The FliJ target and a three-helix minibinder: a design run in eighteen trials

The target is the flagellar protein FliJ from Exiguobacterium.

Target sequence: MKTIYERIIPLAEAEKDRVSKHTAEKKKQYEVEVEKLYHLLVRYEAFLKAQNETGTVELLASQYRERARDVVKQQIERQQLYVTQAKNQYERAQIDLKEALIEEKKFTRLQSNQLEENRRTLALVEQNQMDELALLQFGRRRTT

Starting binder sequence: MKEKIKEIKKWIEEKIKRVDKLGDKKKTKNLNALLFMLIAIVQELEKKDDEGASDDELEELLDIIEEFQDDIDKLLEKVEKEVEEEKKKN

Structure prediction before any mutation:
Amino acid sequence: MKTIYERIIPLAEAEKDRVSKHTAEKKKQYEVEVEKLYHLLVRYEAFLKAQNETGTVELLASQYRERARDVVKQQIERQQLYVTQAKNQYERAQIDLKEALIEEKKFTRLQSNQLEENRRTLALVEQNQMDELALLQFGRRRTT
Amino acid sequence: MKEKIKEIKKWIEEKIKRVDKLGDKKKTKNLNALLFMLIAIVQELEKKDDEGASDDELEELLDIIEEFQDDIDKLLEKVEKEVEEEKKKN
Repeated sequence: MKTIYERIIPLAEAEKDRVSKHTAEKKKQYEVEVEKLYHLLVRYEAFLKAQNETGTVELLASQYRERARDVVKQQIERQQLYVTQAKNQYERAQIDLKEALIEEKKFTRLQSNQLEENRRTLALVEQNQMDELALLQFGRRRTT
Repeated sequence: MKEKIKEIKKWIEEKIKRVDKLGDKKKTKNLNALLFMLIAIVQELEKKDDEGASDDELEELLDIIEEFQDDIDKLLEKVEKEVEEEKKKN
């Protein structure tokens, strides 16, 4: 049995699949930016710890250390912005995916309802045909 | 400047290989910290060069890079000697 939703449901499924793929891409992009930040932070902290240990003062005893630290600190701050941007893009994609899933389910539910109504209509038609046949058989016996 | 950056990157790659050969995580900890900082500063130099930063700003970053290279060379030779001496005791 066909419904008016037969053409619509594949389109809603294709849109949901497209948005799902886009969401996965944004998740991966976010994870890449987070990984970059993590490595910068871990290595920057290792450098600070090495500077504070006795016995390393001789290796880094100049004012260029302070300037280098400022350069990397700026890099970390810049990477934090990239993480925030990627997070926002991923969160927007997740919202779009939820909306696409709801729309797909809406049409699937509408099709199910229509199929149930079609089933009820067919059963009524079949019952009326049986009732008509019974009346014809009963009426012939009565008139004659 | 692009050529100078390429030369510095090659220098870094060769030093990383020498550090990796040593295989002693404790003795190479500070070397790896210096190499990471140098890589980050070279990346900033490359970014600033692409943006058309002033000659003074680029030279400041190059001065920092040179100081890190000197410190890495000194520390690497020290650590390589220490690792070789430990092998002779065993």

Every structure and every verdict on binding here comes from computation, and no experiment stands behind any of them.

In trial 1, next to the parent sequence, the variant with isoleucine in place of Glu44 is predicted to bind the target about equally well. The parent sequence therefore stays as it was. Residue 44 is on the binder's second helix, where the glutamate forms a salt bridge with the target's Arg78, hydrogen-bonds to Gln75 and touches Val71. Isoleucine gives up the charge pairing and instead lies against Val71, Val72 and Gln75. Nearby, the binder's Lys47 moves out of contact with Arg78, while its Leu61 gains Val71. A fair inference is that new nonpolar contact makes up for the lost charge pair.

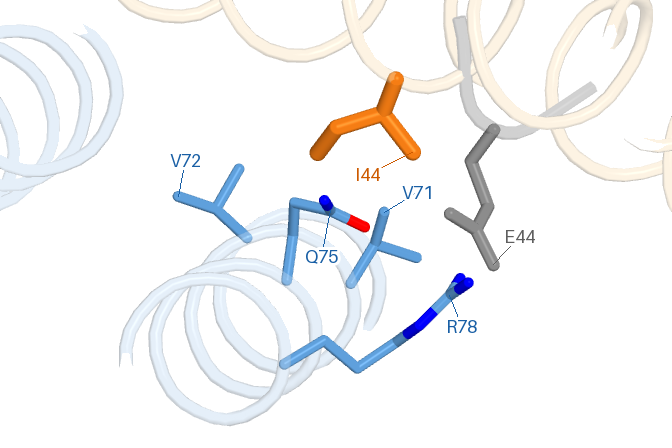
Isoleucine in place of the binder's Glu44, with the old side chain in gray, the new one in orange and the target's Val71, Val72, Gln75 and Arg78 in blue. The close-ups each come from a single predicted structure, whose polar contacts are dashed; a bond that most other predictions lack is treated as absent in the text.

Trial 2 makes two edits on the third helix: aspartate in place of Ile64 and isoleucine in place of Phe68. Provided both are present, the binder's hold on the target is predicted to loosen greatly, and neither is kept. In the parent sequence, Ile64 rests on the target's Tyr64 and Arg67, and Phe68 sits among Phe47, Tyr64 and Ala68. With the edits, the model no longer places the binder with any confidence, so there are no new contacts to read. Putting a charge at 64 while removing the aromatic ring at 68 probably weakens this nonpolar contact, but the trial can't divide the blame.

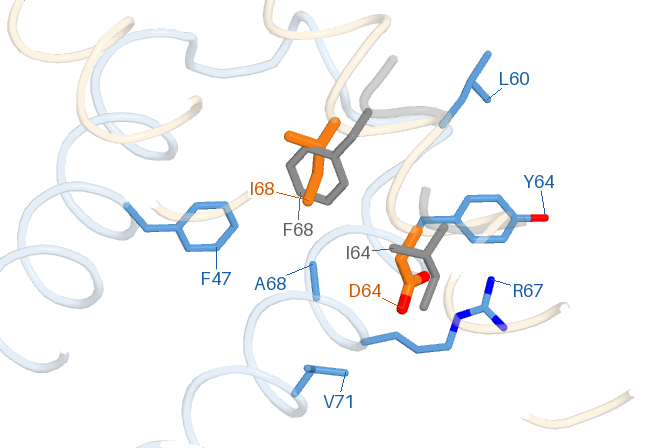
Aspartate in place of the binder's Ile64 and isoleucine in place of Phe68, with the target's Phe47, Leu60, Tyr64, Arg67, Ala68 and Val71.

In trial 3, tryptophan in place of Phe36 together with phenylalanine in place of Lys47, both on the second helix, is expected to raise affinity for the target. Both edits are carried forward into a new parent sequence. Residue 36 lies against the target's Arg43 before and after, now with a larger aromatic surface. At 47, the lysine had placed a positive charge close to the target's Arg78; phenylalanine still covers that arginine, without the charge. Relief of this repulsion is a plausible reason for the gain, though the two edits arrive together and neither can claim it alone.

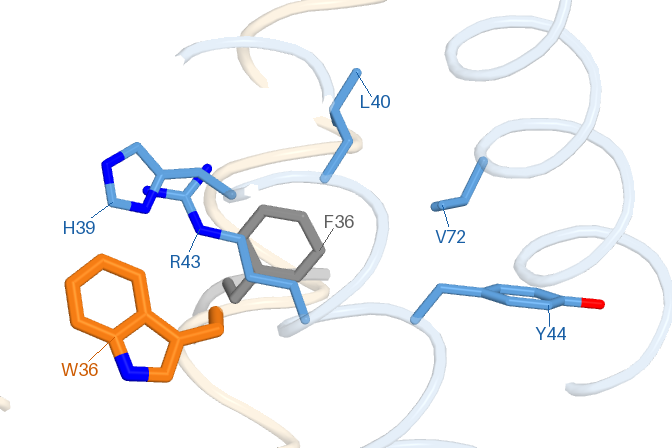
Tryptophan in place of the binder's Phe36, with the target's His39, Leu40, Arg43, Tyr44 and Val72.

Trial 4 puts valine in place of Ile39 on the second helix and isoleucine in place of Leu75 on the third. The pair is predicted to be neutral for binding, and the parent sequence stands. Residue 39 only grazes the target's Arg43, with either side chain. At 75, the leucine lies against the target's Leu59, and isoleucine touches it more lightly. The binder's Asn30 also loses a hydrogen bond to Thr56. These are small exchanges of one nonpolar side chain for another, which may be why so little changes.

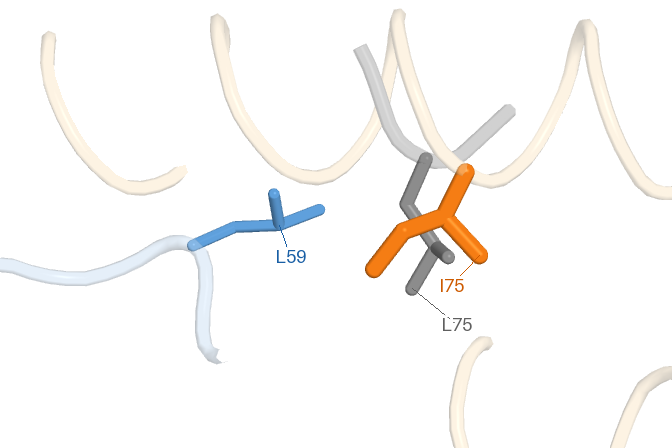
Isoleucine in place of the binder's Leu75, with the target's Leu59.

Trial 5 combines phenylalanine in place of Gln43, on the second helix, with histidine in place of Asp71, on the third. Put simply, the two edits are predicted to make this binder stick to the target far less tightly, and both are dropped. Beforehand, Gln43 makes only slight contact with the target's Arg43 and Gln75, while Asp71 lies against Leu59 and Leu60. Afterwards there is no dependable placement to examine. Each edit brings in a bulkier ring, and one possibility is that the interface has no room for one or both, but the contacts can't confirm it.

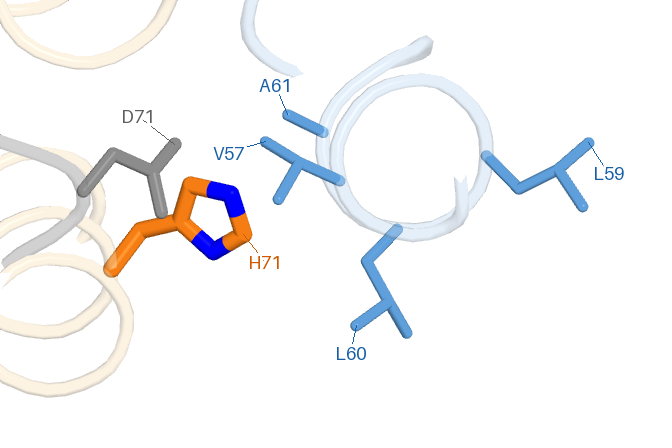
Histidine in place of the binder's Asp71, with the target's Val57, Leu59, Leu60 and Ala61.

In trial 6, next to the parent sequence, the variant with lysine in place of Glu60 and glutamine in place of Asp71 is predicted to bind about equally well. The parent sequence is unchanged. Both positions are on the third helix. Glu60 forms a salt bridge with the target's Arg67; lysine can't, and what remains is a hydrogen bond from the binder's backbone at 60 to that arginine. Gln71 keeps the contacts with Leu59 and Leu60 that Asp71 had. Several neighbors lose contacts: Asn30 with Thr56, Ala33 with Ala46, and Leu75 with Leu59. That the prediction holds despite these losses isn't explained by the contacts.

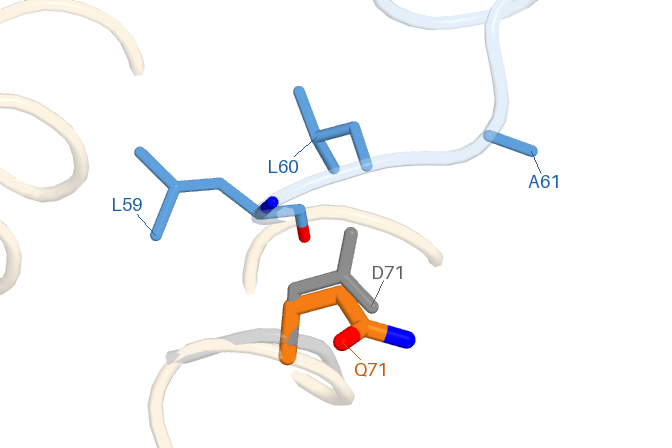
Glutamine in place of the binder's Asp71, with the target's Leu59, Leu60 and Ala61.

Trial 7 returns to the second helix, with phenylalanine in place of Met37 and aspartate in place of Ala40. Provided both edits are present, the binder's hold on the target is predicted to tighten, and both join the parent sequence. Met37 already touches the target's Phe47, Ala68 and Val72; phenylalanine keeps all three and adds Tyr44. At 40, alanine offers only a backbone hydrogen bond to Gln75. Aspartate keeps that bond, forms a salt bridge with Arg43 and touches Leu40. The negative charge facing a target arginine is a natural reason for a gain, as is the added aromatic surface, but the trial doesn't separate them.

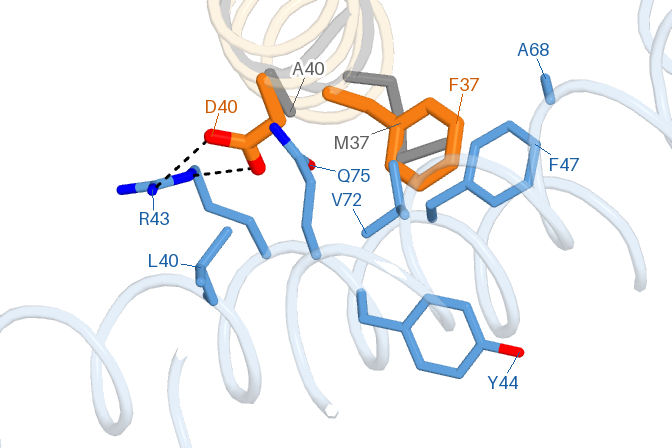
Phenylalanine in place of the binder's Met37 and aspartate in place of Ala40, with the target's Leu40, Arg43, Tyr44, Phe47, Ala68, Val72 and Gln75.

In trial 8, valine in place of Phe37 together with leucine in place of Lys48, again on the second helix, is expected to lower affinity for the target. The parent sequence is kept. The binder settles in a different position: Val37 now meets the target's Ala61 and Arg65 in place of Tyr44, Phe47, Ala68 and Val72. Lys48, which had its positive charge near Arg78, gives way to a leucine that only brushes Leu40. Valine is much smaller than phenylalanine and has no ring, so it may not hold the original site, though the second edit could contribute too.

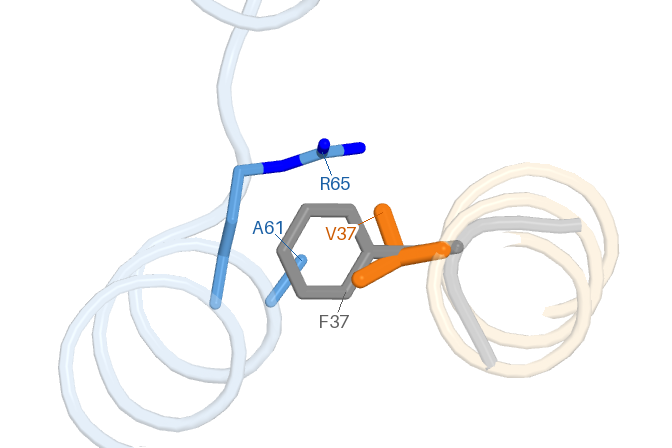
Valine in place of the binder's Phe37, with the old binder laid onto the new pose and the target's Ala61 and Arg65 shown.

Trial 9 makes one edit, lysine in place of Trp36 on the second helix. It is predicted to be strongly unfavorable for binding, and the parent sequence keeps its tryptophan. That side chain lies against the target's Arg43. With lysine there, the model gives no trustworthy arrangement of the two proteins. Since this edit stands alone, the predicted loss belongs to it. The likely reason is that lysine swaps a flat aromatic surface for a positive charge beside an arginine that is also positive.

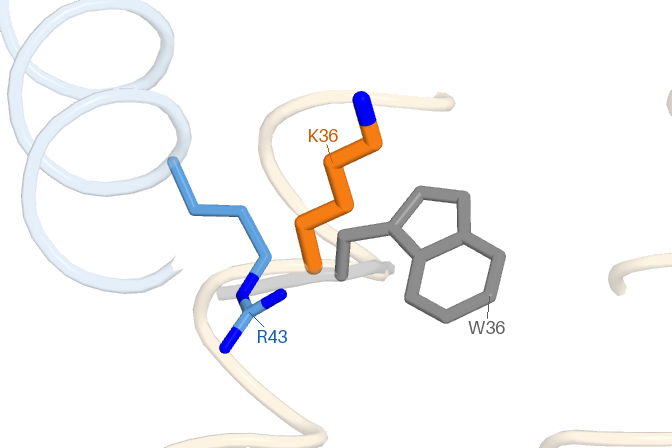
Lysine in place of the binder's Trp36, with the variant laid onto the earlier design's pose and the target's Arg43 shown.

In trial 10, put simply, aspartate in place of Glu60 is predicted to leave this binder sticking to the target about as before. The parent sequence does not change. On the third helix, Glu60 forms a salt bridge with the target's Arg67. Aspartate has the same charge on a shorter side chain, and it only grazes that arginine. Elsewhere, the binder's Asn30 picks up a hydrogen bond to Thr56. The inference is that the salt bridge at 60 contributes little to the predicted binding.

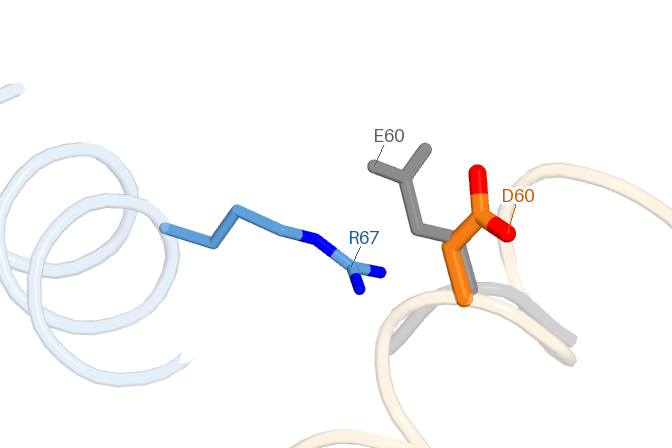
Aspartate in place of the binder's Glu60, with the target's Arg67.

In trial 11, next to the parent sequence, the variant with asparagine in place of Gln43 and glutamate in place of Phe47 is predicted to bind about equally well. Neither edit is adopted. Both residues are on the second helix. Gln43 has only a faint contact with the target's Gln75, and asparagine has no steady one. At 47, phenylalanine covers Arg78, whereas glutamate forms a salt bridge with it. The binder's Glu44 also regains a hydrogen bond to Gln75. It seems that Arg78 can be met either by a ring or by an opposite charge.

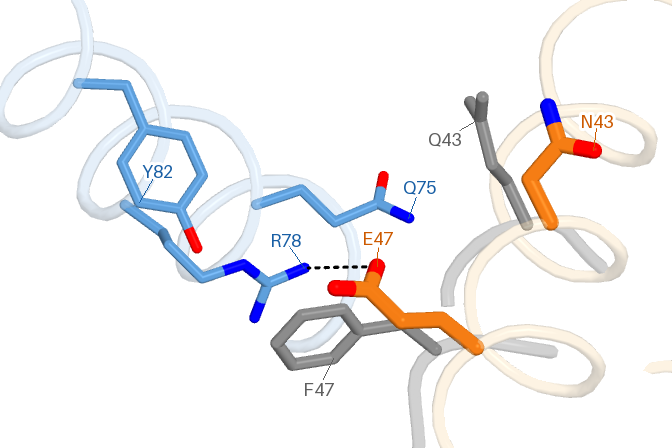
Glutamate in place of the binder's Phe47 and asparagine in place of Gln43, with the target's Gln75, Arg78 and Tyr82.

In trial 12, provided phenylalanine is in place of Trp36, the binder's hold on the target is predicted to stay about the same. The parent sequence keeps its tryptophan. Phenylalanine lies against the target's Arg43 just as tryptophan does. The binder's Asn30 gains a hydrogen bond to Thr56, and its Ile41 loses contact with Ala68. Set beside the lysine at this position, the result suggests that an uncharged aromatic ring matters here more than its exact size.

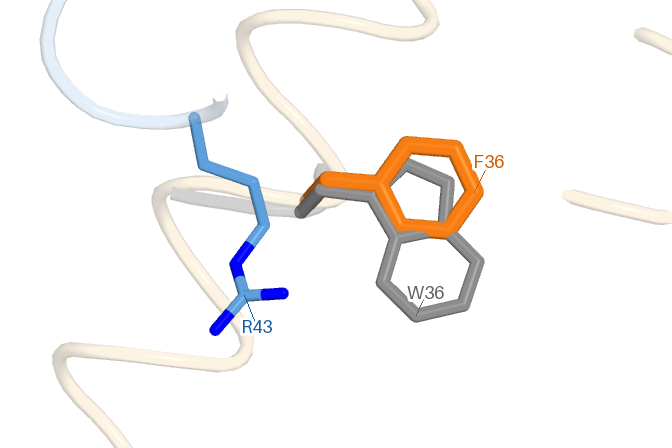
Phenylalanine in place of the binder's Trp36, with the target's Arg43.

Trial 13 places alanine at Ile64 and arginine at Phe68, both on the third helix. The pair is expected to lower affinity for the target severely, and the parent sequence stands. Before the edits, Ile64 touches the target's Tyr64, Arg67 and Ala68, and Phe68 touches Phe47 and Ala68. Afterwards, no reliable interface is predicted. Alanine removes most of the nonpolar bulk at 64, and arginine brings a positive charge to a spot lined by nonpolar side chains. Either could be costly, and the trial doesn't say which matters more.

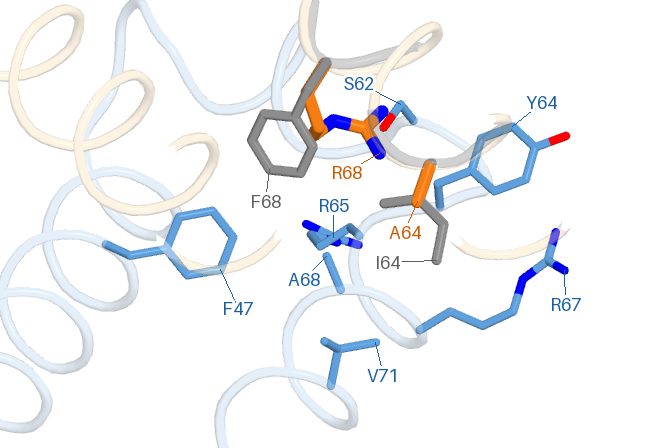
Arginine in place of the binder's Phe68 and alanine in place of Ile64, with the variant laid onto the earlier design's pose and the target's Phe47, Ser62, Tyr64, Arg65, Arg67, Ala68 and Val71 shown.

In trial 14, valine in place of Ile64 is predicted to be neutral for binding, and the parent sequence keeps its isoleucine. This is a milder edit at the same place on the third helix. Valine touches the same three target residues, Tyr64, Arg67 and Ala68. It is slightly smaller but still nonpolar and branched, which probably explains why the contacts and the prediction both hold.

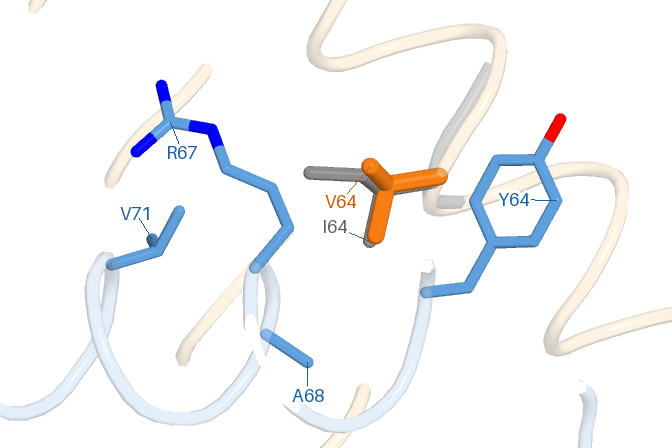
Valine in place of the binder's Ile64, with the target's Tyr64, Arg67, Ala68 and Val71.

In trial 15, put simply, alanine in place of Asp71 is predicted to make this binder stick to the target more tightly. The edit enters the parent sequence. In the version just before, Asp71 on the third helix only skims the target's Leu59. Alanine sits against both Leu59 and Leu60. Around it, the binder's Phe68 gains Leu60, Lys74 gains Leu59, and Asn30 gains a hydrogen bond to Thr56. This is a single edit, so the predicted gain is its own. A small nonpolar side chain likely suits two leucines better than a charged one.

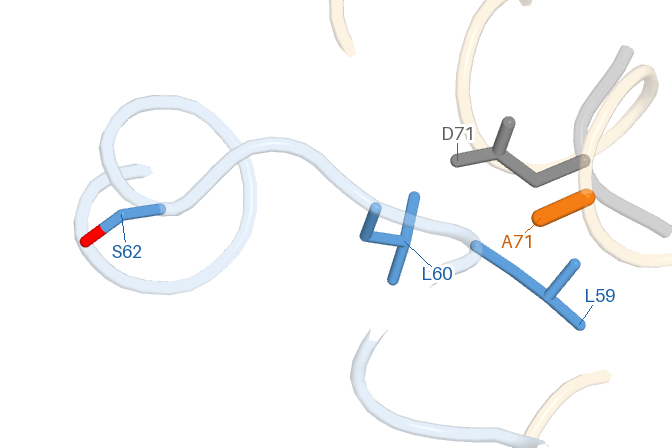
Alanine in place of the binder's Asp71, with the target's Leu59, Leu60 and Ser62.

In trial 16, next to the parent sequence, the variant with alanine in place of Val42 is predicted to bind the target about equally well, and the valine stays. Residue 42 is on the second helix but has no steady contact with the target, and alanine has none either. With nothing at the interface to gain or lose, an unchanged prediction is what one would expect.

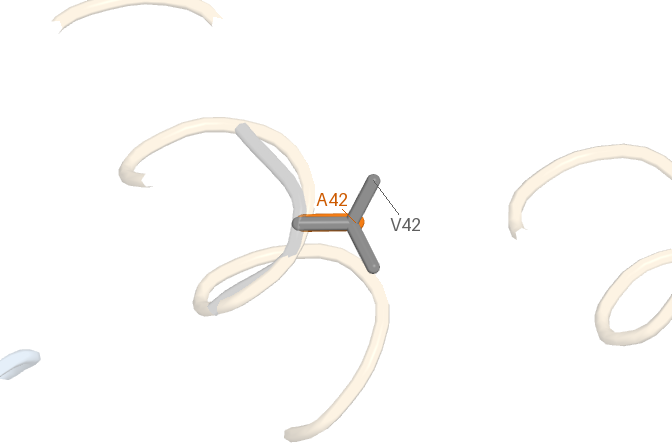
Alanine in place of the binder's Val42, where no target residue is close enough to be drawn.

Trial 17 puts serine in place of Asn30, on the second helix, and methionine in place of Lys78, on the third. Provided both are present, the binder's hold on the target is predicted to loosen greatly, and the parent sequence is retained. Asn30 touches the target's Ala50 and hydrogen-bonds to Glu53 and Thr56. In the variant the binder shifts to another position, where Ser30 has only faint contacts around Gln51, Glu53, Glu58, Ala61 and Arg65. Lys78 had barely reached Gly55; Met78 now lies on Thr56 and Val57. Serine's shorter side chain may fail to keep asparagine's hydrogen bonds, but the edits aren't separated.

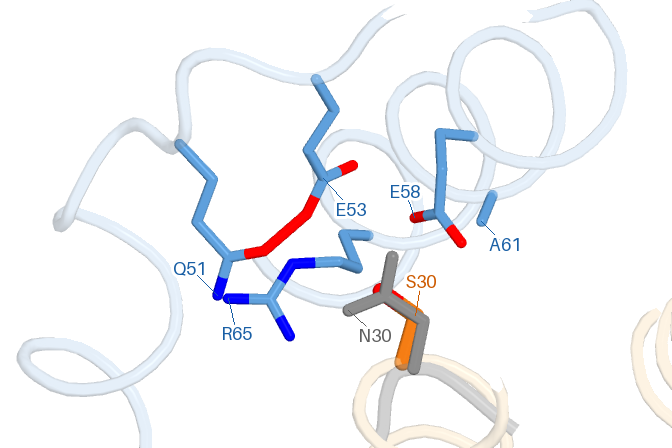
Serine in place of the binder's Asn30, with the old binder laid onto the new pose and the target's Gln51, Glu53, Glu58, Ala61 and Arg65 shown.

In trial 18, methionine in place of Asn30 together with leucine in place of Phe37, both on the second helix, is expected to lower affinity for the target. Neither edit is kept. Met30 still touches the target's Ala50 but loses the hydrogen bonds to Glu53 and Thr56. Leu37 keeps Phe47 and Val72 but loses Tyr44 and Ala68. Contacts also disappear between the binder's Ala33 and Ala46, Ile64 and Ala68, and Phe68 and Phe47. The missing polar group at 30 and the missing ring at 37 are both reasonable suspects.

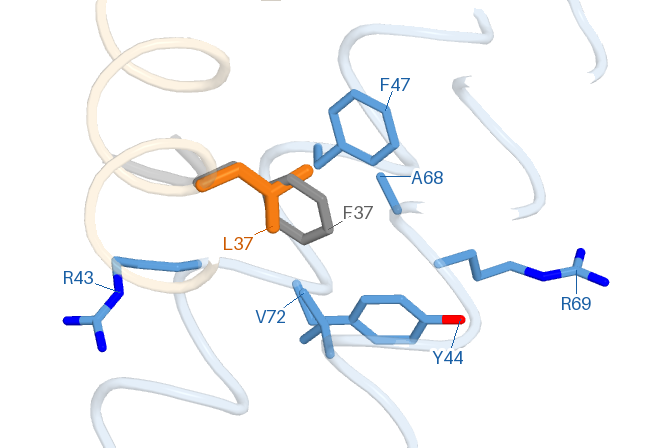
Leucine in place of the binder's Phe37, with the target's Arg43, Tyr44, Phe47, Ala68, Arg69 and Val72.

The best design is therefore the parent sequence as it stood after trial 15. It carries Trp36, Phe37, Asp40, Phe47 and Ala71, and it is predicted to bind far better than the starting sequence.

Final binder sequence: MKEKIKEIKKWIEEKIKRVDKLGDKKKTKNLNALLWFLIDIVQELEFKDDEGASDDELEELLDIIEEFQDAIDKLLEKVEKEVEEEKKKN

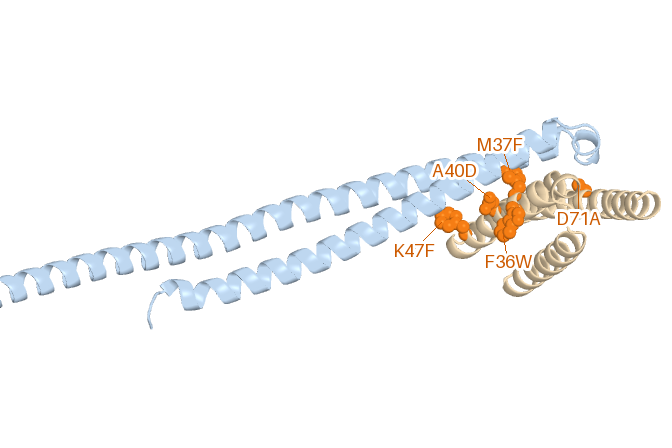
The whole final complex, with the target in pale blue, the binder in pale orange and the side chains that differ from the start as orange spheres.

Taken together, the predictions favor a binder that meets this target with two helices, nonpolar at the center and with negative charge placed opposite arginines. On the second helix, position 36 wants an aromatic side chain against the target's Arg43: tryptophan and phenylalanine serve about equally, and lysine is to be avoided. Position 37 appears to want phenylalanine, which reaches Tyr44, Phe47, Ala68 and Val72; valine and leucine both accompany losses, though each came with a second edit. Aspartate at 40 pairs with Arg43 and came in with a gain it shares with Phe37. Near Arg78, position 47 accepts phenylalanine or glutamate, and position 44 tolerates isoleucine as well as glutamate. Asparagine at 30 looks worth keeping for its hydrogen bonds to Glu53 and Thr56, again with the doubt that comes from paired edits.

On the third helix, position 64 wants a branched nonpolar side chain, either isoleucine or valine. Phenylalanine at 68 seems best left alone, since both variants lacking it did far worse, each alongside a change at 64. Position 71 favors small, nonpolar alanine against Leu59 and Leu60. The charge at 60 appears dispensable, and Val42, which never meets the target, can change without predicted cost. What to avoid above all is a positive charge beside Arg43, and, more tentatively, a charged side chain in the nonpolar patch around 64 and 68.